The target is a Pex N-terminal domain-containing protein from Hyphomicrobiales.

Target sequence: MHSPLPSFEKCVQAIADTLIRQELPSRETPEIAEAIGIYVLAAHAGMPDYLRLAFRILTLVFDAWSFPVAGKPFHQLSPDRRADQLRHWQFSRLKIRPALISFYRTLTFFGLYSELYKQDVECGSHREHN

Starting minibinder sequence: HLSKEEYEELIEKIMAELDKLLDKINEALDYFIDLIKELLDLIDDPESTEEDIKEQRDKFDKAKEYAANAMAAYFEYAKEAAKELAENA

This is the structural model for those sequences.
């Protein structure tokens, strides 16, 4: 029914959601995952032109990688299948794959833990400037 | 004007350096995550003092900067390496 086409933005959001689910499995806060996906997209937009294009292409390849097995892009996979694909690329011997995953892990966890730290500080607002 | 052998050696040297820089990014990220998990535990611990939390916060801020710098080093090297490969192609 819906388009099965790869999408860079949806794939980045799905990567962030999957990584956050793996890091904080007891949390069910889709609002945080959406906010972190937006942060990662903004970080990508700030890259030099050649890196921005290279990462866009690699991410689209990643999104399309599930077609032979699942018939749909990564961002349309179930959470368990998304976790499986991320793990396979993270531990792949083809070094460009682990590099892509480590890049997304770094940006996603920067956003996630910076936001969690800010939320804890803002609960005691008198200390936020420290 | 590099020979074929010299160009291939350049590629191998660049790939090895990128692997090394990637390892440093992953190490910095792991350290950053460890520190902030400790900070979150300190905030929740009723026996923690404000001084303990402040000290841990300072460590976390420095670790965040270190991890950001590791990422920047990777991208800067990748950019310069691409230019060198293009100039010698």
């Amino acid at each position: 029914m819906h388009s099965p086409l790869p999408s860079f933005e949806k794939c980045v959001q799905a990567i962030a959601d999957t990584l956050i689910r793996q890091e904080l499995p007891s949390r069910e806060t889709p609002e945080i995952a959406e906010a972190i996906g937006i942060y990662v997209l903004a970080a990508h937009a700030g890259m030099p032109d050649y890196l921005r294009l290279a990462f866009r292409i690699l991410t689209l390849v990643f999104d399309a990688w599930s077609f032979p097995v699942a018939g749909k892009p990564f961002h349309q996979l179930s959470p368990d299948r998304r976790a499986d694909q991320l793990r396979h690329w993270q531990f792949s011997r083809l070094k460009i794959r682990p590099a892509l995953i480590s890049f997304y892990r770094t940006l996603t966890f920067f956003g996630l833990y910076s936001e969690l730290y800010k939320q804890d500080v803002e609960c005691g607002s008198h200390r936020e400037h420290n | 004007h590099l020979s074929k052998e010299e160009y291939e050696e350049l590629i191998e040297k660049i790939m090895a350096e990128l692997d090394k820089l990637l390892d440093k990014i992953n190490e910095a990220l792991d350290y950053f995550i460890d520190l902030i998990k400790e900070l979150l535990d300190l905030i929740d611990d009723p026996e923690s003092t404000e001084e303990d939390i402040k000290e841990q916060r300072d460590k976390f801020d420095k670790a965040k900067e270190y991890a950001a710098n590791a990422m920047a080093a990777y991208f800067e090297y990748a950019k310069e390496a691409a230019k060198e490969l293009a100039e010698n192609a």

All structures described here, and all gains, losses and neutral effects, are computed rather than measured.

The first round introduces Met15Glu, Ile43Phe, Glu47Lys and Glu50Lys into the binder, and the set is predicted to be strongly beneficial. The starting design cannot be placed reliably on the target, whereas the variant adopts a defined position. Its Phe43, on helix 1, lies against target Asp120, and its Lys50, on helix 2, grazes target Arg127. Binder Glu15 on helix 1 and Lys47 in the connecting loop make no lasting contact. No single mutation can be credited, and all four are carried forward as the reference, the best design so far.

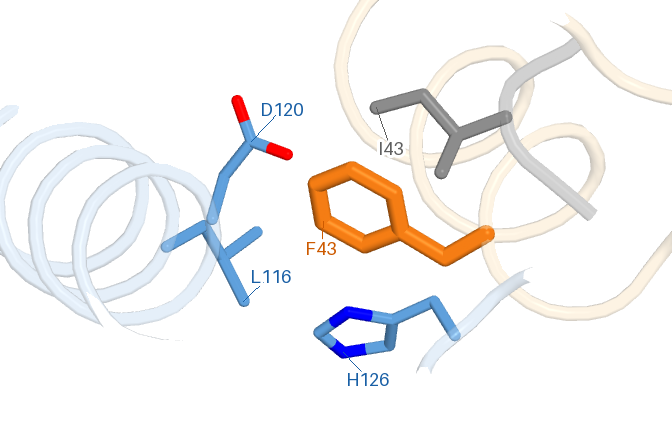
Binder mutation Ile43Phe beside target Leu116, Asp120 and His126, with the old side chain in gray, the new one in orange and target residues in blue. Only one of the repeated predictions is pictured each time, with dashes for its possible hydrogen bonds; the discussion ignores those that don't recur across predictions.

Round 2 combines Leu22Ile, Phe32His, Ile36Val and Lys37Ser along helix 1 and is predicted to be highly deleterious. In the reference, binder Leu22 rests on target Pro98 and Ala99, while binder Phe32 and Ile36 together cover target Phe109, Phe110, Leu112 and Tyr113. Binder Lys37 forms a salt bridge with target Glu23. The variant has no reliable placement, plausibly because it gives up nonpolar surface and a charge pair at once.

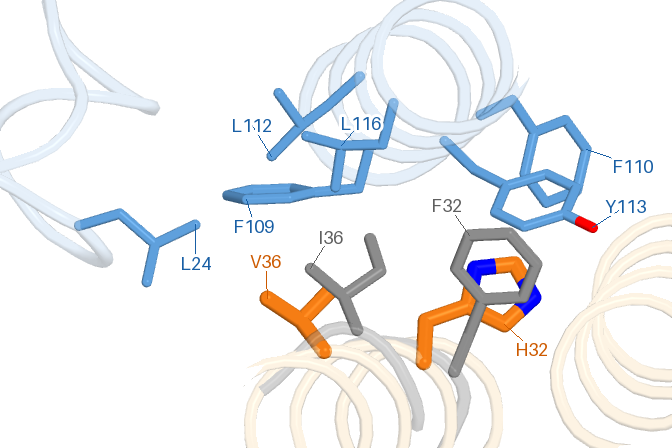
Phe32His and Ile36Val, superimposed on the reference pose, near target Phe109, Phe110, Leu112 and Tyr113.

In round 3, Ala16Arg, Ala67Leu, Met71Leu and Tyr74Phe give a design that is far inferior by the score. Binder position 16 has no persistent partner, but the others form a contact face on helix 2: Ala67 meets target Phe110, Met71 meets target Phe103 and Thr106, and Tyr74 meets target Ala99 and Phe103. The binding mode becomes uncertain although these three replacements are hydrophobic, which may mean that this surface also demands particular shapes.

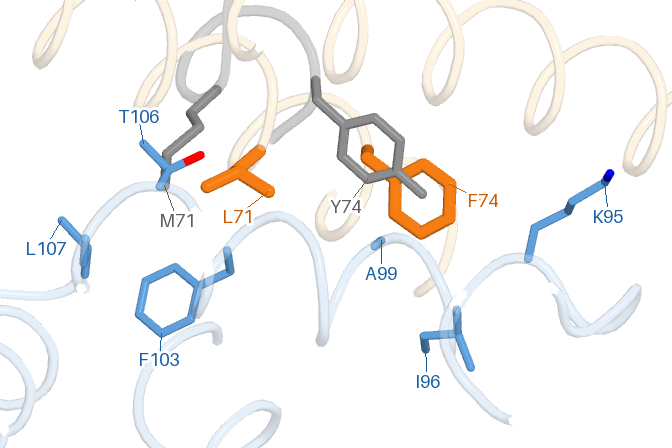
Met71Leu and Tyr74Phe opposite target Ala99, Phe103, Thr106 and Leu107.

Round 4 tests Asn26Val alone, which is predicted to be very harmful. The asparagine on helix 1 hydrogen bonds to target Ser102, whereas valine has no polar side-chain group and only brushes it. Binder Leu39 and Phe43 gain contact with target Leu116, but this apparently cannot compensate for the lost hydrogen bond.

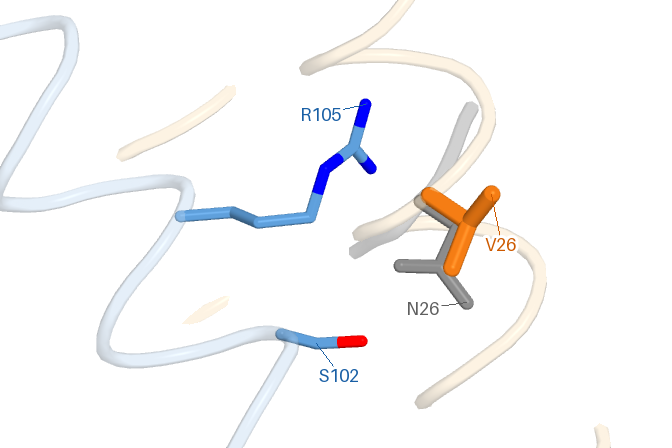
Asn26Val with target Ser102 and Arg105.

Phe43His, Lys64Leu, Phe75Met and Lys79Phe follow in round 5 and are predicted to be strongly deleterious. Binder His43 adds a hydrogen bond to target Asp120, against which binder Arg57 now also rests, and binder positions 64 and 79 stay on target Phe110 and Tyr50, respectively. The visible loss is on helix 2, where Phe75 spans target Leu51, Phe55 and Phe103 but methionine misses Phe55. Poorer filling of this hydrophobic patch is a possible cause, although the removal of two lysines could also contribute.

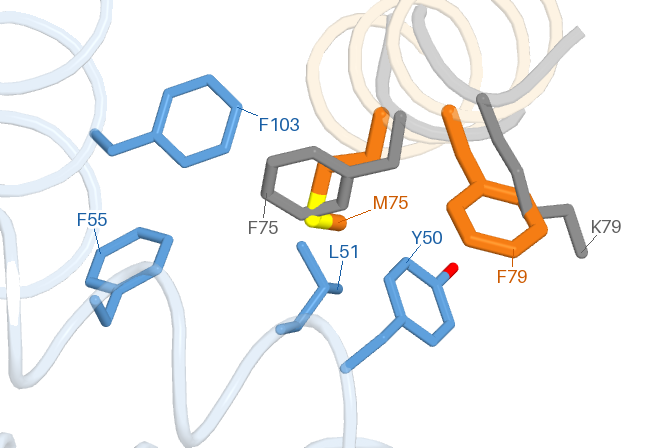
Phe75Met and Lys79Phe beside target Tyr50, Leu51, Phe55 and Phe103.

Round 6 makes the loop mutation Ser48Asp, with an effect predicted to be severely harmful. The serine has no stable contact with the target, yet the aspartate variant cannot be positioned with confidence. The contacts do not explain this result.

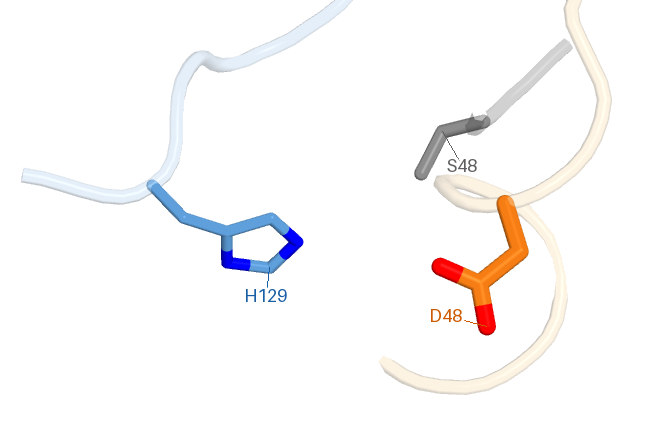
Ser48Asp in the vicinity of target His129.

The seventh round, comprising Asp19His, Ser48Ala, Phe60Tyr and Met71Ile, is greatly inferior by the score. In the reference, binder Asp19 on helix 1 pairs with target Lys95, while on helix 2 Phe60 leans on target Tyr113 and Met71 on target Phe103 and Thr106. No dependable complex emerges for the variant. Losing the negative charge or exchanging flexible methionine for branched isoleucine could matter, but this round cannot separate the four effects.

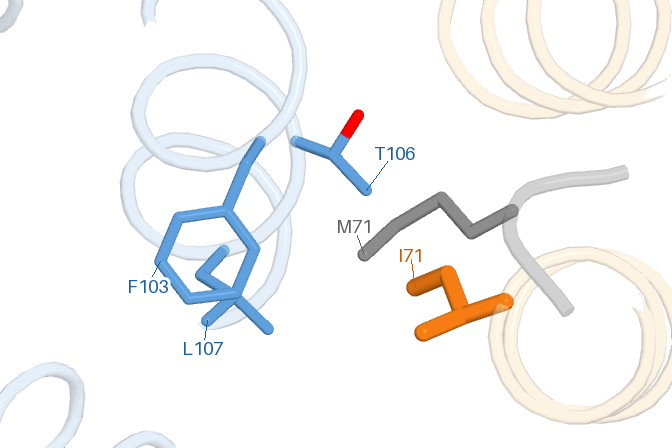
Met71Ile facing target Phe103, Thr106 and Leu107.

Thr49Glu, in round 8, is predicted to be deleterious. Neither threonine nor glutamate at this loop position engages the target consistently, and binder Phe43 even gains contact with target Leu116. The interface therefore offers no evident reason for the decline.

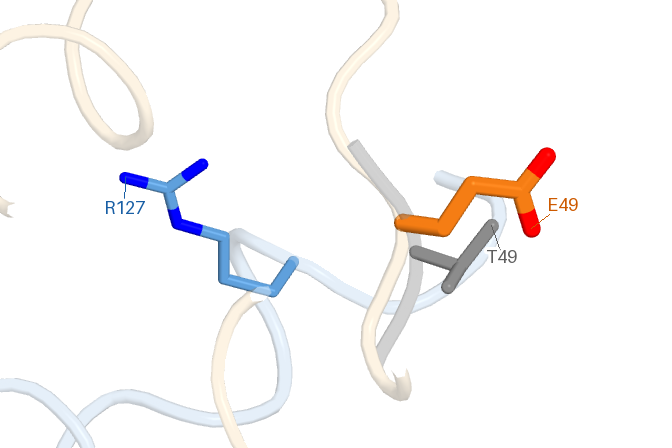
Thr49Glu shown with target Arg127.

Round 9 introduces Ser48Trp, which is predicted to be highly harmful. As with aspartate, replacing a serine that has no regular target partner leaves the complex poorly defined. Since a small acid and a large aromatic residue behave alike, the serine may support the conformation of the binder's own loop.

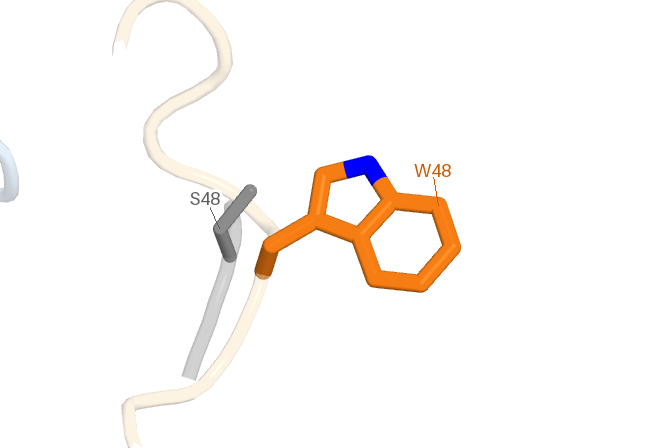
Ser48Trp overlaid on the reference pose, with no target residue near enough to be drawn.

In round 10, Phe60His is predicted to be neutral. Histidine preserves the ring contact with target Tyr113 and also touches and hydrogen bonds to target Tyr117. Binder Leu39 gains contact with target Leu116 and Tyr117, and binder Phe43 with the same leucine, but the salt bridge from binder Arg57 to target Asp120 disappears. These changes may offset one another, and the reference is retained.

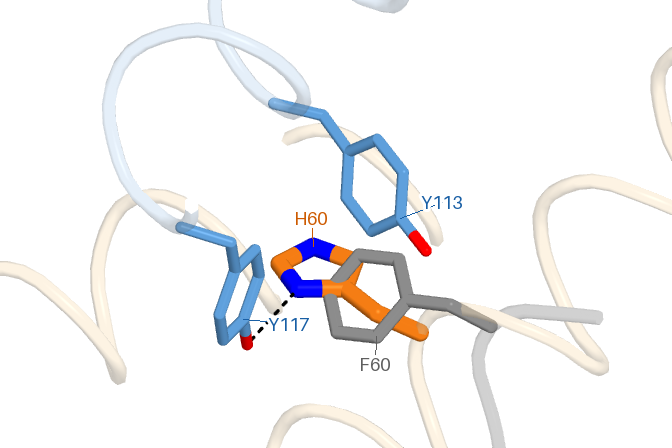
Phe60His next to target Tyr113 and Tyr117.

Round 11 examines Phe60Gln, and the variant is far inferior by the score. A flexible amide replaces the ring that lay against target Tyr113, and the binder no longer has a credible placement. A polar group without a suitable partner might be costly here, although no reliable structure is available to show this.

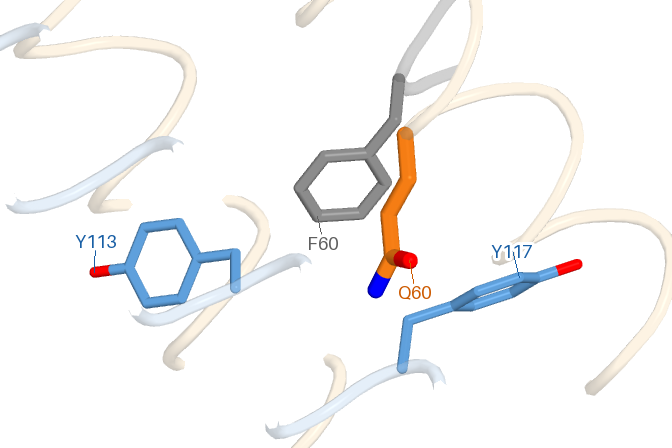
Phe60Gln alongside target Tyr113 and Tyr117.

Phe60Tyr, tested alone in round 12, is predicted to be strongly deleterious. Adding only a hydroxyl to the ring beside target Tyr113 makes the binding mode uncertain, perhaps because there is little room for a longer side chain. This mutation could thus have sufficed for the result of round 7, though that does not clear its companions there.

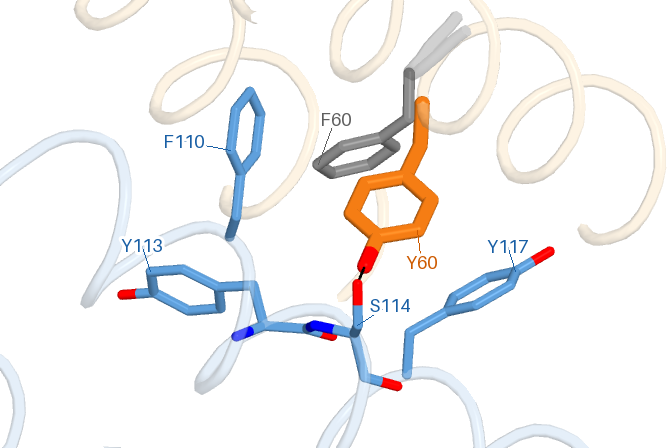
Phe60Tyr among target Phe110, Tyr113, Ser114 and Tyr117.

Round 13 introduces Phe60Gly, which is predicted to be beneficial. Glycine itself scarcely reaches target Tyr113, but that tyrosine gains a hydrogen bond with the backbone of binder Arg57 and a contact with binder Ile36, which leaves target Leu112. Binder Phe43 also picks up target Leu116. Glycine usually destabilizes a helix, so the gain suggests that the vacated space lets the target's tyrosine settle closer to the binder. Such a crowded site could still tolerate a compact histidine while disfavoring tyrosine or a poorly paired glutamine. This variant becomes the reference.

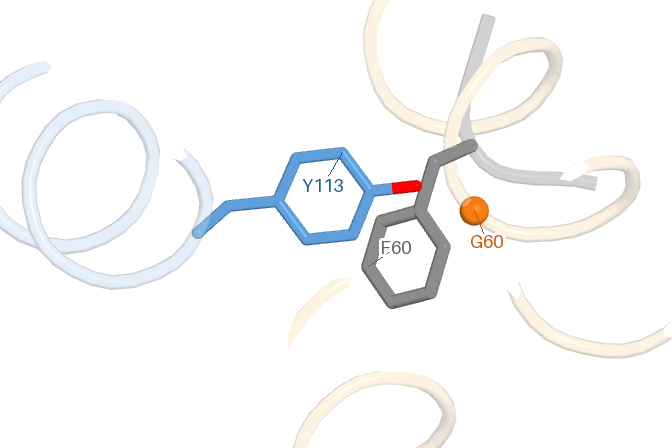
Phe60Gly opposite target Tyr113.

Round 14 applies Phe43Tyr, Gly60Leu, Met71Leu and Lys83Glu to the new reference, and the combination is predicted to be harmless but of no clear benefit. Binder Leu60 now lies against target Tyr113, which loses its contacts with binder Ile36 and Lys64 and its hydrogen bond to the backbone of binder Asp61. Binder Ile36 returns to target Leu112, suggesting an alternative packing of similar quality. Of their former target partners, position 43 keeps only Asp120 and position 71 only Phe103, while binder position 83 stays out of contact. The mutations are not kept.

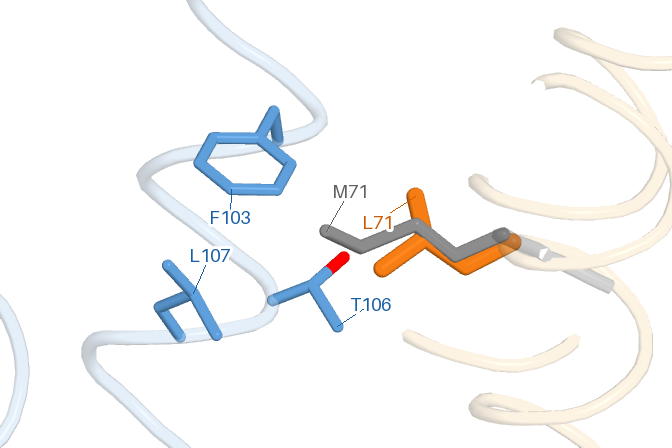
Met71Leu with target Phe103, Thr106 and Leu107.

In round 15, Phe32Ala is predicted to be very harmful. The phenylalanine on helix 1 sits within an aromatic cluster formed by target Phe109, Phe110 and Tyr113, and alanine maintains contact with none of them. Because the mutation is isolated, it gives good grounds to infer that a large hydrophobic side chain here anchors the modelled interface.

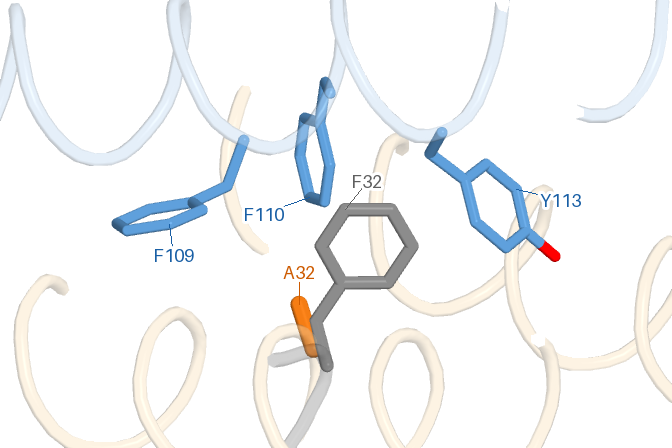
Phe32Ala beside target Phe109, Phe110 and Tyr113.

Round 16 brings together Phe32Met, Lys37Tyr, Ile53Arg and Lys64Asn and is much inferior by the score. Binder Met32 still reaches the aromatic cluster, but Tyr37 exchanges the salt bridge with target Glu23 for a hydrogen bond to its backbone. Binder Arg53 pairs with target Asp120 in place of binder Arg57, while approaching the like charge of target Arg127. Target Tyr113 loses binder residue 64 and its backbone hydrogen bonds with binder Arg57 and Asp61, engaging binder Leu39 and Gln56 instead. Charge repulsion and this rearranged network are both plausible causes.

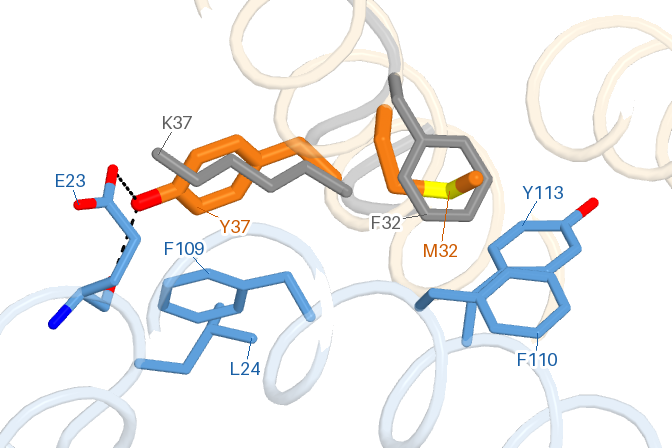
Phe32Met and Lys37Tyr near target Glu23, Leu24, Phe109, Phe110 and Tyr113.

The mutations of round 17, Leu22Ala, Asp44His, Asp45Asn and Arg57Lys, are together predicted to be deleterious. Binder Ala22 falls short of target Pro98 and Ala99, and binder His44 gives up the salt bridge to target Arg27. Binder Lys57 makes backbone hydrogen bonds with target Tyr113 and Tyr117 but lacks the arginine's pairing with target Asp120. Binder Asn45 preserves the backbone hydrogen bond to target Arg127. The lost packing and charge pairs probably account for the decline, in unknown proportions.

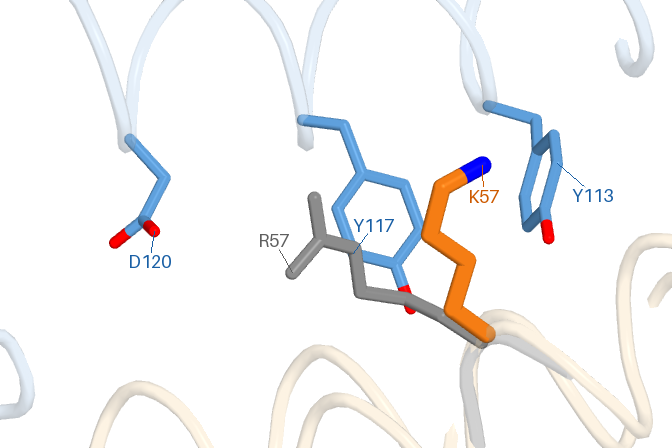
Arg57Lys facing target Tyr113, Tyr117 and Asp120.

Round 18 combines Asp19Gln, Arg57Gln, Lys64Leu and Phe75Tyr and is predicted to be severely harmful. The glutamines remove the charges that pair with target Lys95 and Asp120, leucine replaces a lysine lying along target Phe110 and Tyr113, and tyrosine adds a hydroxyl to the ring facing target Leu51, Phe55 and Phe103. Any of these could be unfavorable, and the variant's placement is too uncertain to distinguish them.

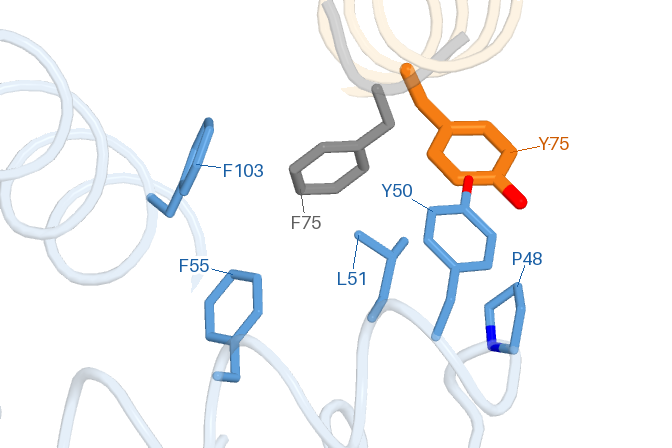
Phe75Tyr, superimposed on the reference pose, near target Tyr50, Leu51, Phe55 and Phe103.

The best design overall is that of round 13, which carries Met15Glu, Ile43Phe, Glu47Lys, Glu50Lys and Phe60Gly. It is far superior to the starting design by the score, and its interface is predicted with confidence.

Final sequence: HLSKEEYEELIEKIEAELDKLLDKINEALDYFIDLIKELLDLFDDPKSTKEDIKEQRDKGDKAKEYAANAMAAYFEYAKEAAKELAENA

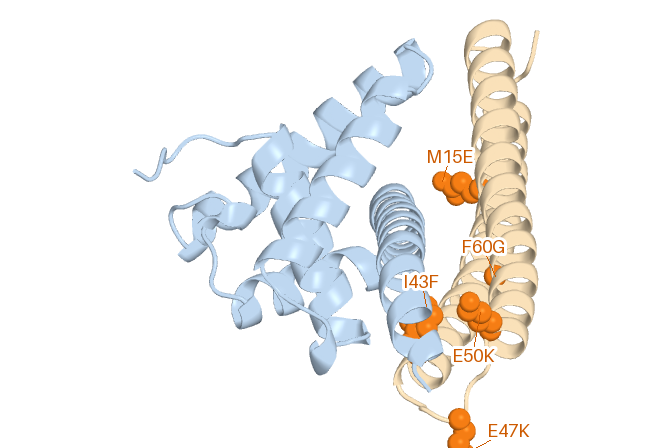
The whole final complex, with the target in pale blue, the binder in pale orange and side chains that differ from the start as orange spheres.

For this target, the predictions favor a binder whose two helices present a closely fitted hydrophobic face. The clearest requirement is a large nonpolar residue such as Phe32 against target Phe109, Phe110 and Tyr113, flanked by binder Ile33, Ile36 and the small Ala67 and Ala68. Binder Met71, Tyr74 and Phe75 extend this face around target Phe103, and binder Leu22 covers target Pro98 and Ala99, although these positions are tested only in combination. At binder position 60, glycine fares best, apparently by leaving room for target Tyr113.

Around this core, the predictions favor complementary polar groups, most clearly a hydrogen-bonding residue such as Asn26 opposite target Ser102. In the model, binder Asp19, Asp30 and Asp44 pair with target Lys95, Arg105 and Arg27, and binder Lys37, Lys50 and Arg57 with target Glu23, Glu128 and Asp120, respectively, though no salt bridge is tested alone. The predictions argue against truncating binder Phe32, replacing Asn26 with valine, placing glutamine or tyrosine at position 60, or removing several charge pairs together. They also favor keeping the binder's loop residues Ser48 and Thr49, where substitutions are predicted to be harmful even though neither residue steadily touches the target.